User: Which surface does the binder cover on this target, an SRPBCC family protein from Nocardia?

Target sequence: MMATTGSVEREGQLAVPRDFAFSYVADYRNIPKWMYGVSSIEPYGDKTYGEGALFDTSFTGGVTAITFRLATIDWQDGQLIALKSVRGPDVSARFEFERHDEDKTLFRVGIGYPMLGGLAGRALRKVNDMLVGQAVRHVETNLRREVEAAFVAERRT

Starting binder sequence: MSKKKKKRKKKLLDKATKVLEKLIKSGEVSKEDAREVVEIVKEYLDDPDIDDEDFDKLEKALKKALKEDPDSFFADLQELIKELEKKKKKKK

Modelled complex:
Amino acid sequence: MMATTGSVEREGQLAVPRDFAFSYVADYRNIPKWMYGVSSIEPYGDKTYGEGALFDTSFTGGVTAITFRLATIDWQDGQLIALKSVRGPDVSARFEFERHDEDKTLFRVGIGYPMLGGLAGRALRKVNDMLVGQAVRHVETNLRREVEAAFVAERRT
Amino acid sequence: MSKKKKKRKKKLLDKATKVLEKLIKSGEVSKEDAREVVEIVKEYLDDPDIDDEDFDKLEKALKKALKEDPDSFFADLQELIKELEKKKKKKK
């Protein structure tokens, strides 16, 4: 086995109830608002949530867009959403939600990605790892901002 | 062009160090990772295949990172390294 996968994990606290945070992430229409680099996501087929749902996703991190298809491979209402690519780059994402108290949620995000192989130079591999870590930090920070703003807005109506 | 180029390399390396210091302060980068990235910038600047346009691009990336958006630096650096690797392949 010459290919390797890397992983980056991050956790943070969201000032919203767990089920609100879960529902926000579970709604694919919200993903471009907080998922760093995702410009579009659309269901492939009729299923829009739950295990087996498929999504065609466009990532725009530079001049050219990258497209891939994600499958939801695990779903536990209020607790867990996990996805893995079935077409395109070999990526995976895992979102976990744990009730911290009535109004606070511990959120965990994990991203699996193909590491650049040993043929890539050391410098490019290192900078790529820095970019992935930065992207996951942005994902967590953006989700906190967006979901908390959505929660505040819901209470005011 | 040894003296002018050496001075410019030092200026750019100092800018890179300042960018990484900002990223350390914001919690985005560890001190050890920052040192490694600074070494990567030094290796880039010392590569015989970079030209004046490459110096200009790196300087632009560093100024943007210092003044506007430190988070932009790794993407810009990655692109510069990719361009250098393409130049090396075309020479073969």
């Amino acid at each position: 086995m010459m290919a390797t996968t890397g992983s980056v994990e991050r956790e943070g606290q969201l000032a919203v109830p767990r089920d609100f945070a879960f529902s926000y992430v579970a709604d694919y229409r919200n993903i471009p608002k907080w998922m760093y680099g995702v410009s579009s996501i659309e269901p492939y087929g009729d299923k829009t949530y739950g295990e087996g749902a498929l999504f065609d996703t466009s990532f725009t991190g530079g001049v050219t867009a990258i497209t891939f298809r994600l499958a939801t491979i695990d779903w536990q209402d209020g607790q867990l959403i996990a996805l893995k690519s079935v077409r395109g780059p070999d990526v995976s994402a895992r979102f976990e939600f744990e009730r911290h108290d009535e109004d606070k949620t511990l959120f965990r995000v994990g991203i699996g990605y193909p590491m650049l192989g040993g043929l890539a130079g050391r410098a490019l591999r290192k900078v790529n790892d820095m970019l992935v870590g930065q992207a996951v930090r942005h994902v967590e920070t953006n989700l906190r901002r967006e979901v908390e703003a959505a929660f505040v807005a819901e209470r005011r109506t | 062009m040894s003296k002018k180029k050496k001075k410019r390399k030092k200026k750019l390396l100092d800018k890179a160090t300042k960018v990484l210091e900002k990223l350390i302060k914001s919690g985005e980068v560890s001190k050890e990772d920052a040192r490694e990235v600074v070494e990567i910038v030094k290796e880039y600047l010392d590569d015989p295949d970079i030209d004046d346009e490459d110096f200009d691009k790196l300087e632009k990336a560093l100024k943007k990172a210092l003044k506007e958006d430190p988070d932009s630096f790794f993407a810009d650096l990655q692109e510069l390294i990719k361009e250098l690797e393409k130049k090396k392949k075309k020479k073969k």

Model: The 92-residue minibinder lies along a target helix, covering hydrophobic L124, V127, M130 and L131 and polar K126, N128, Q134 and R137. All structures and binding outcomes here come from computation, not measurement. Each mutant is compared with the reference, the best design so far.

User: What do the binder replacements K64Y, Q78S and E79F do?

Model: Predicted affinity increases greatly, making this mutant the reference. Binder positions 64 and 79 previously had no steady contact; now the tyrosine rests on target G62 and V63, and the phenylalanine on target T64 and I66. S78, in helix 4, gives up packing against target V127 and L131 but keeps the hydrogen bond to N128. Wider coverage probably helps, though no replacement can take individual credit.

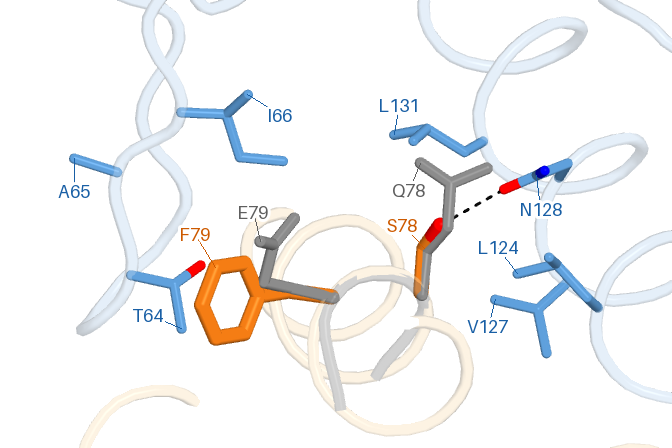
Q78S and E79F near target T64, I66 and N128, with the old binder overlaid on the new pose, old side chains gray, new ones orange and target residues blue. Only one of the repeated predictions is pictured each time, with dashes for its possible hydrogen bonds; the text goes by what most predictions agree on, which may be fewer bonds.

User: What about F74L in helix 4?

Model: Predicted affinity is essentially unchanged, so the reference stays. Leucine covers target M130 and L131 as phenylalanine does, suggesting that this greasy patch needs no ring.

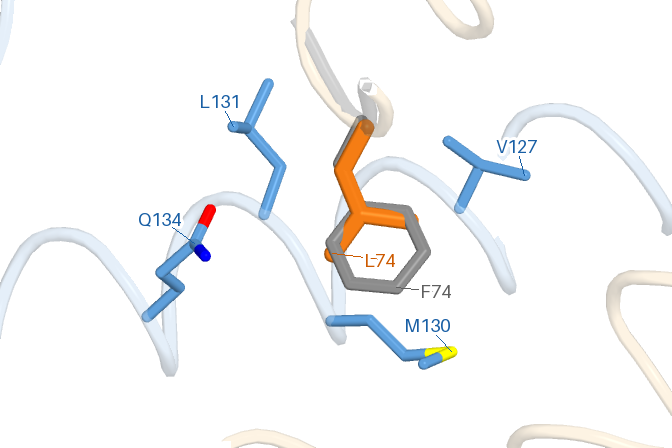
F74L beside target M130 and L131.

User: And D76Y, along the same helix?

Model: It is predicted to impair binding severely. Binder D76 hydrogen-bonds to the backbone of target G62, V63 and T64, whereas the mutant has no reliable placement. A small carboxylate suits a loop's backbone NH groups, and tyrosine probably cannot fit the same way.

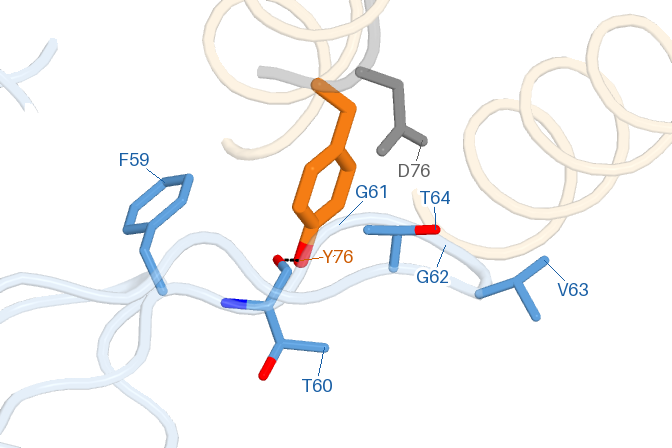
D76Y at the target loop from G61 to T64.

User: How does D71N fare?

Model: Predicted affinity increases, and N71 is carried forward. This helix 4 residue keeps its backbone hydrogen bond with target Y36 and its hydrogen bond to target Q134, and now also packs against that glutamine. A neutral amide may be easier to bury there than a charge.

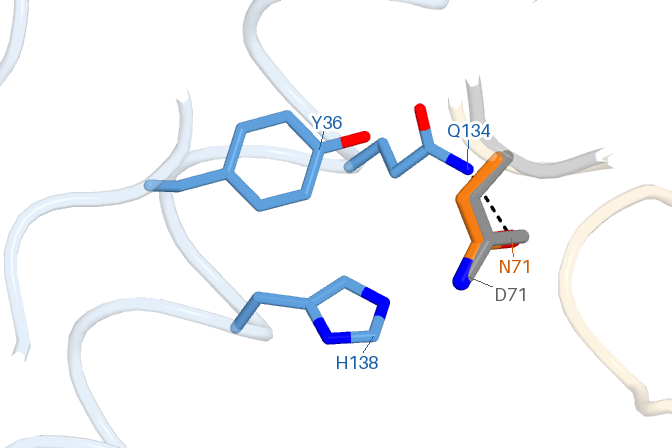
D71N with target Y36, Q134 and H138.

User: What happens with F79L?

Model: The replacement is predicted to impair binding. Leucine still touches target T64 and I66, so the partners alone don't explain it; a flat ring may cover them better.

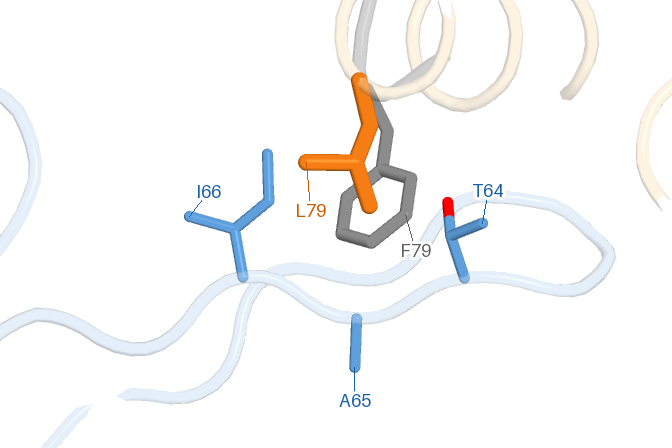
F79L next to target T64, A65 and I66.

User: And N71S?

Model: Predicted affinity decreases. Serine keeps the backbone bond with target Y36 but loses the hydrogen bond to target Q134, perhaps because it is too short. Binder E28 and E85 also lose hydrogen bonds.

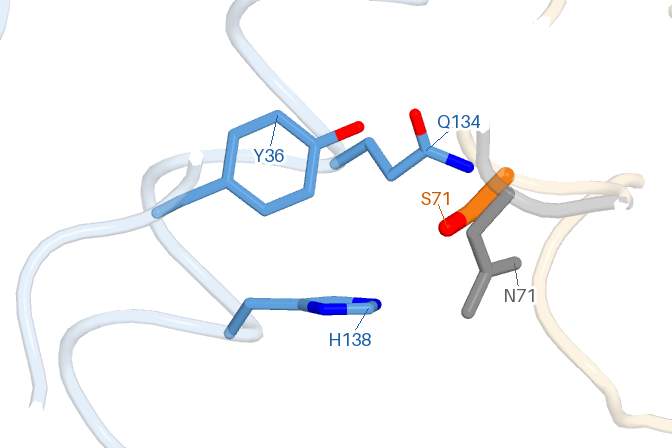
N71S near target Y36 and Q134.

User: What if V29Q, L77V and F79L come together?

Model: Predicted affinity decreases sharply. The loop residue at 29 still meets target M130, valine 77 meets V127, and leucine 79 meets T64 and I66, but binder N71 loses its bond with target Y36. F79L is unfavorable alone, and the other replacements may weaken the hydrophobic fit further.

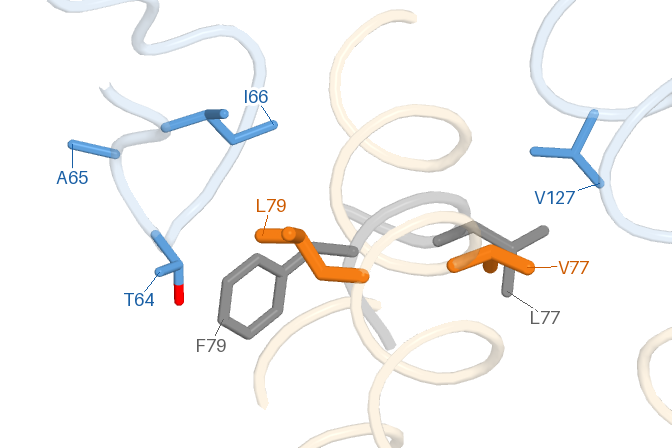
F79L and L77V with target T64, I66 and V127.

User: How about D33R, E36R and I40N in helix 2?

Model: Together they are predicted to impair binding greatly. Binder D33 and E36 lose their salt bridges to target K126, and the arginines may repel that lysine, although R33 finds a hydrogen bond to target Q134. Binder N40 retains target V127 but lacks isoleucine's contact with A123 and K126.

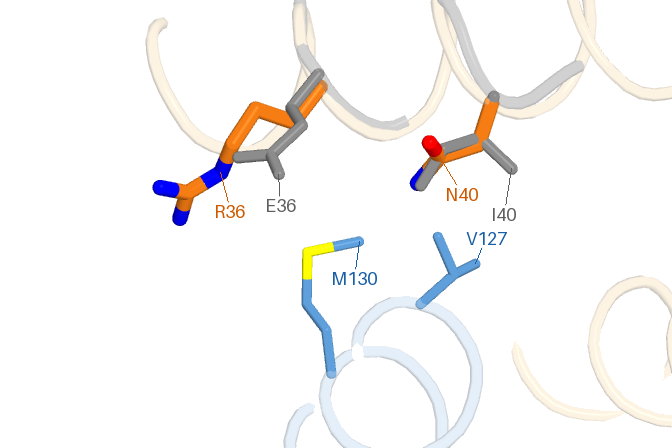
I40N and E36R near target V127 and M130, with the old binder overlaid on the new pose.

User: What comes of E28Y, N71D, D76N and F79L?

Model: There is a large decrease in predicted affinity. The pose shifts, binder N76 only grazes the target loop, and L79 has no steady contact. Binder Y28 leans on target R137 and H138 without glutamate's salt bridge or hydrogen bonds. D71 keeps its bonds but reverses a favorable replacement, so several causes are plausible.

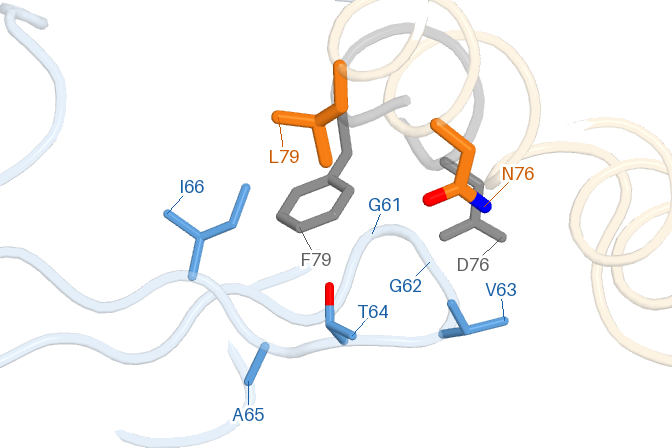
D76N and F79L beside target residues G61 to I66.

User: And F74H, D76N, F79K and E85K, all in helix 4?

Model: This mutant is predicted to impair binding severely. No dependable pose emerges, so its contacts are unknown. It puts polar side chains where phenylalanines covered target M130, L131 and I66, removes the charge at the target loop, and replaces the glutamate bonded to target G121. Any of these could contribute.

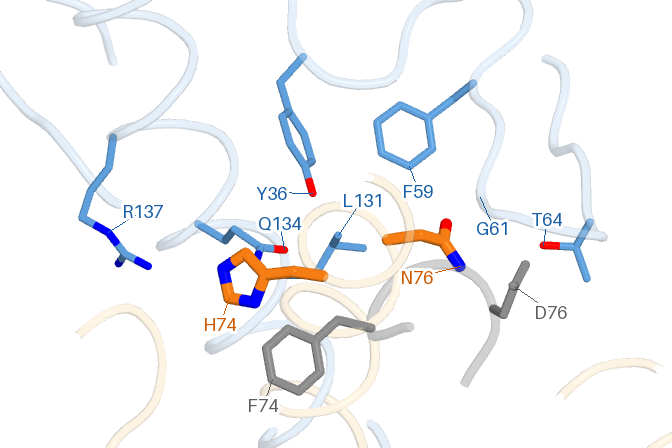
D76N and F74H near target G61, T64 and L131, with the mutant overlaid on the earlier design's pose.

User: What do L58M, F74L, I81M and K82M do?

Model: They are predicted to improve binding, and all pass into the new reference. Binder M81 adds target V127 to isoleucine's partners, A123 and L124, while M82 replaces a charged neighbor of target L124 with a nonpolar one. Binder L74 stays on target M130 and L131, and position 58, in helix 3, still has no steady contact. Binder F79 also reaches target F59. Better hydrophobic packing may outweigh the loss of binder N71's contact with target Q134, but the individual contributions are unresolved.

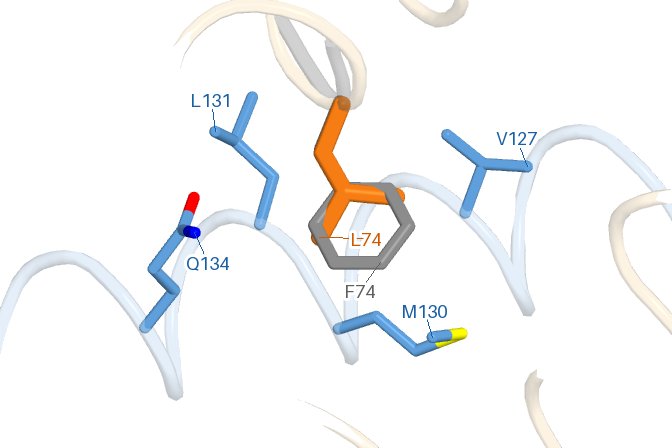
F74L among target V127, M130, L131 and Q134.

User: What about F79N?

Model: Predicted affinity decreases. Asparagine gains a hydrogen bond to target T64 and still touches I66, but loses F59 and A65. The bond apparently cannot make up for the ring's coverage.

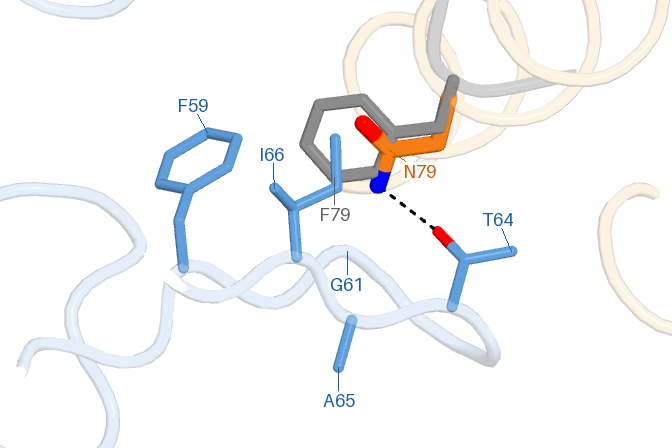
F79N facing target F59, T64, A65 and I66.

User: And E28N, D33H and N71L?

Model: A steep decrease in predicted affinity follows. Binder positions 28 and 33 lose their salt bridges to target R137 and K126, and binder E36 loses its bridge too. Binder L71 packs against target Y36 and Q134 without the former backbone bond. Lost charge pairing is a likely contributor.

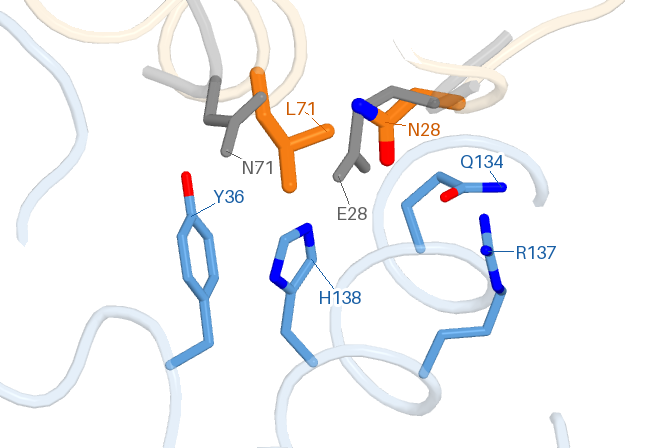
E28N and N71L with target Y36, Q134, R137 and H138.

User: How do K60E, Y64F and D76Q fare?

Model: The combination is predicted to impair binding. In helix 3, position 60 still only brushes target V63, and the ring at 64 stays on target G62 and V63. The main difference is binder Q76, which bonds to the backbone of target G61 instead of G62, V63 and T64, making it the likeliest cause.

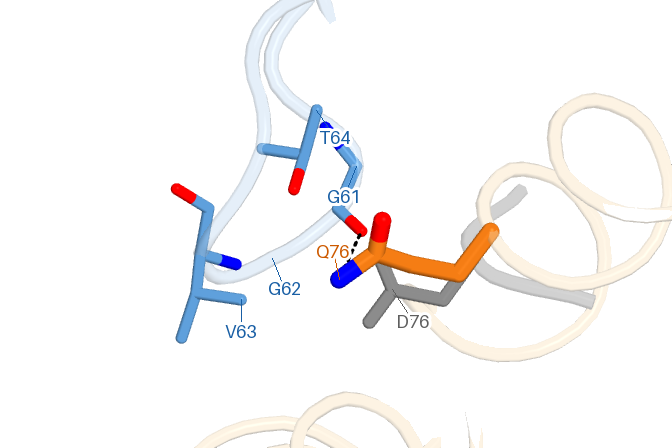
D76Q against target G61, G62, V63 and T64.

User: What does Y64Q do alone?

Model: Predicted affinity holds about level, and the reference keeps tyrosine. Glutamine also lies against target G62 and V63, so an aromatic side chain seems unnecessary here.

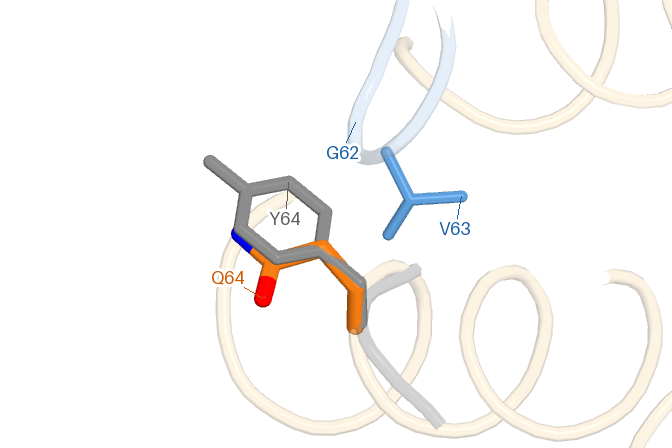
Y64Q beside target G62 and V63.

User: What about A75Y, D76W and F79Q?

Model: Predicted affinity decreases greatly. Binder Y75 extends from target L131 to F59 and I66, but W76 makes none of aspartate's hydrogen bonds to the target loop, and Q79 retains only target I66. Added bulk seems a poor substitute for those interactions.

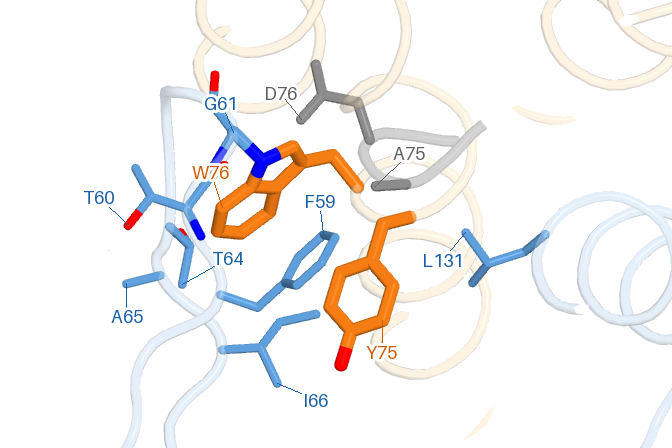
D76W and A75Y near target F59, G61, T64 and L131.

User: And F79H?

Model: No real change in affinity is predicted, so phenylalanine stays. Histidine preserves contact with target F59, T64, A65 and I66, adds T60, and hydrogen-bonds to T64. Since leucine and asparagine fare worse, a flat ring appears to be what matters.

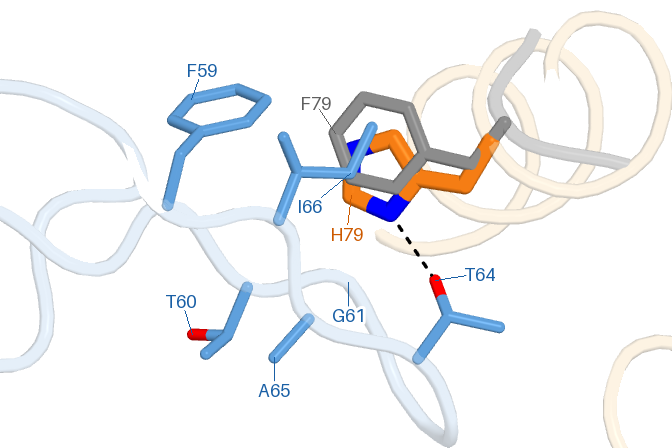
F79H with target F59, T60, T64 and I66.

User: What happens with K31P, M81L, E85V and K90A?

Model: They are predicted to impair binding. Binder L81 keeps methionine's partners, target A123, L124 and V127, while V85 touches target A120 where glutamate grazed G121 and L124. Binder positions 31 and 90 have no steady contact before or after. The contacts offer no clear explanation, though proline might disturb helix 2.

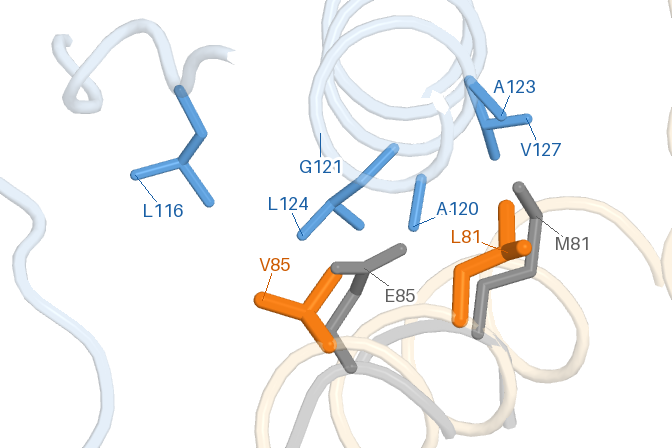
M81L and E85V near target A120, A123, L124 and V127.

User: Which design is best overall, and what does this target want?

Model: The best carries L58M, K64Y, D71N, F74L, Q78S, E79F, I81M and K82M, and its predicted affinity is far above that of the starting binder.

Final sequence: MSKKKKKRKKKLLDKATKVLEKLIKSGEVSKEDAREVVEIVKEYLDDPDIDDEDFDKMEKALKYALKEDPNSFLADLSFLMMELEKKKKKKK

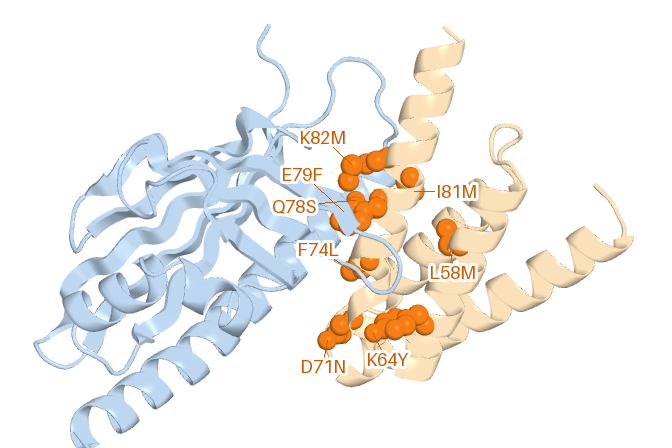
The final complex, with the target pale blue, the binder pale orange and side chains that differ from the start as orange spheres.

The predictions favor hydrophobic side chains at binder positions 40, 74, 77, 81 and 82, covering the target helix from A123 to L131, with leucine or phenylalanine serving at 74. Around that patch, they favor acidic binder residues at 33 and 36 for target K126 and at 28 for target R137, although these are only changed in combinations. Asparagine is preferred to aspartate or serine at binder position 71.

Along the target's F59 to I66 stretch, the predictions favor aspartate at binder position 76 to bond with the loop backbone, and a flat ring, phenylalanine or histidine, at 79. Binder position 64 accepts tyrosine or glutamine. They argue against bulk or lost charge at 76, leucine or asparagine at 79, and giving up the acidic partners of the target's basic residues.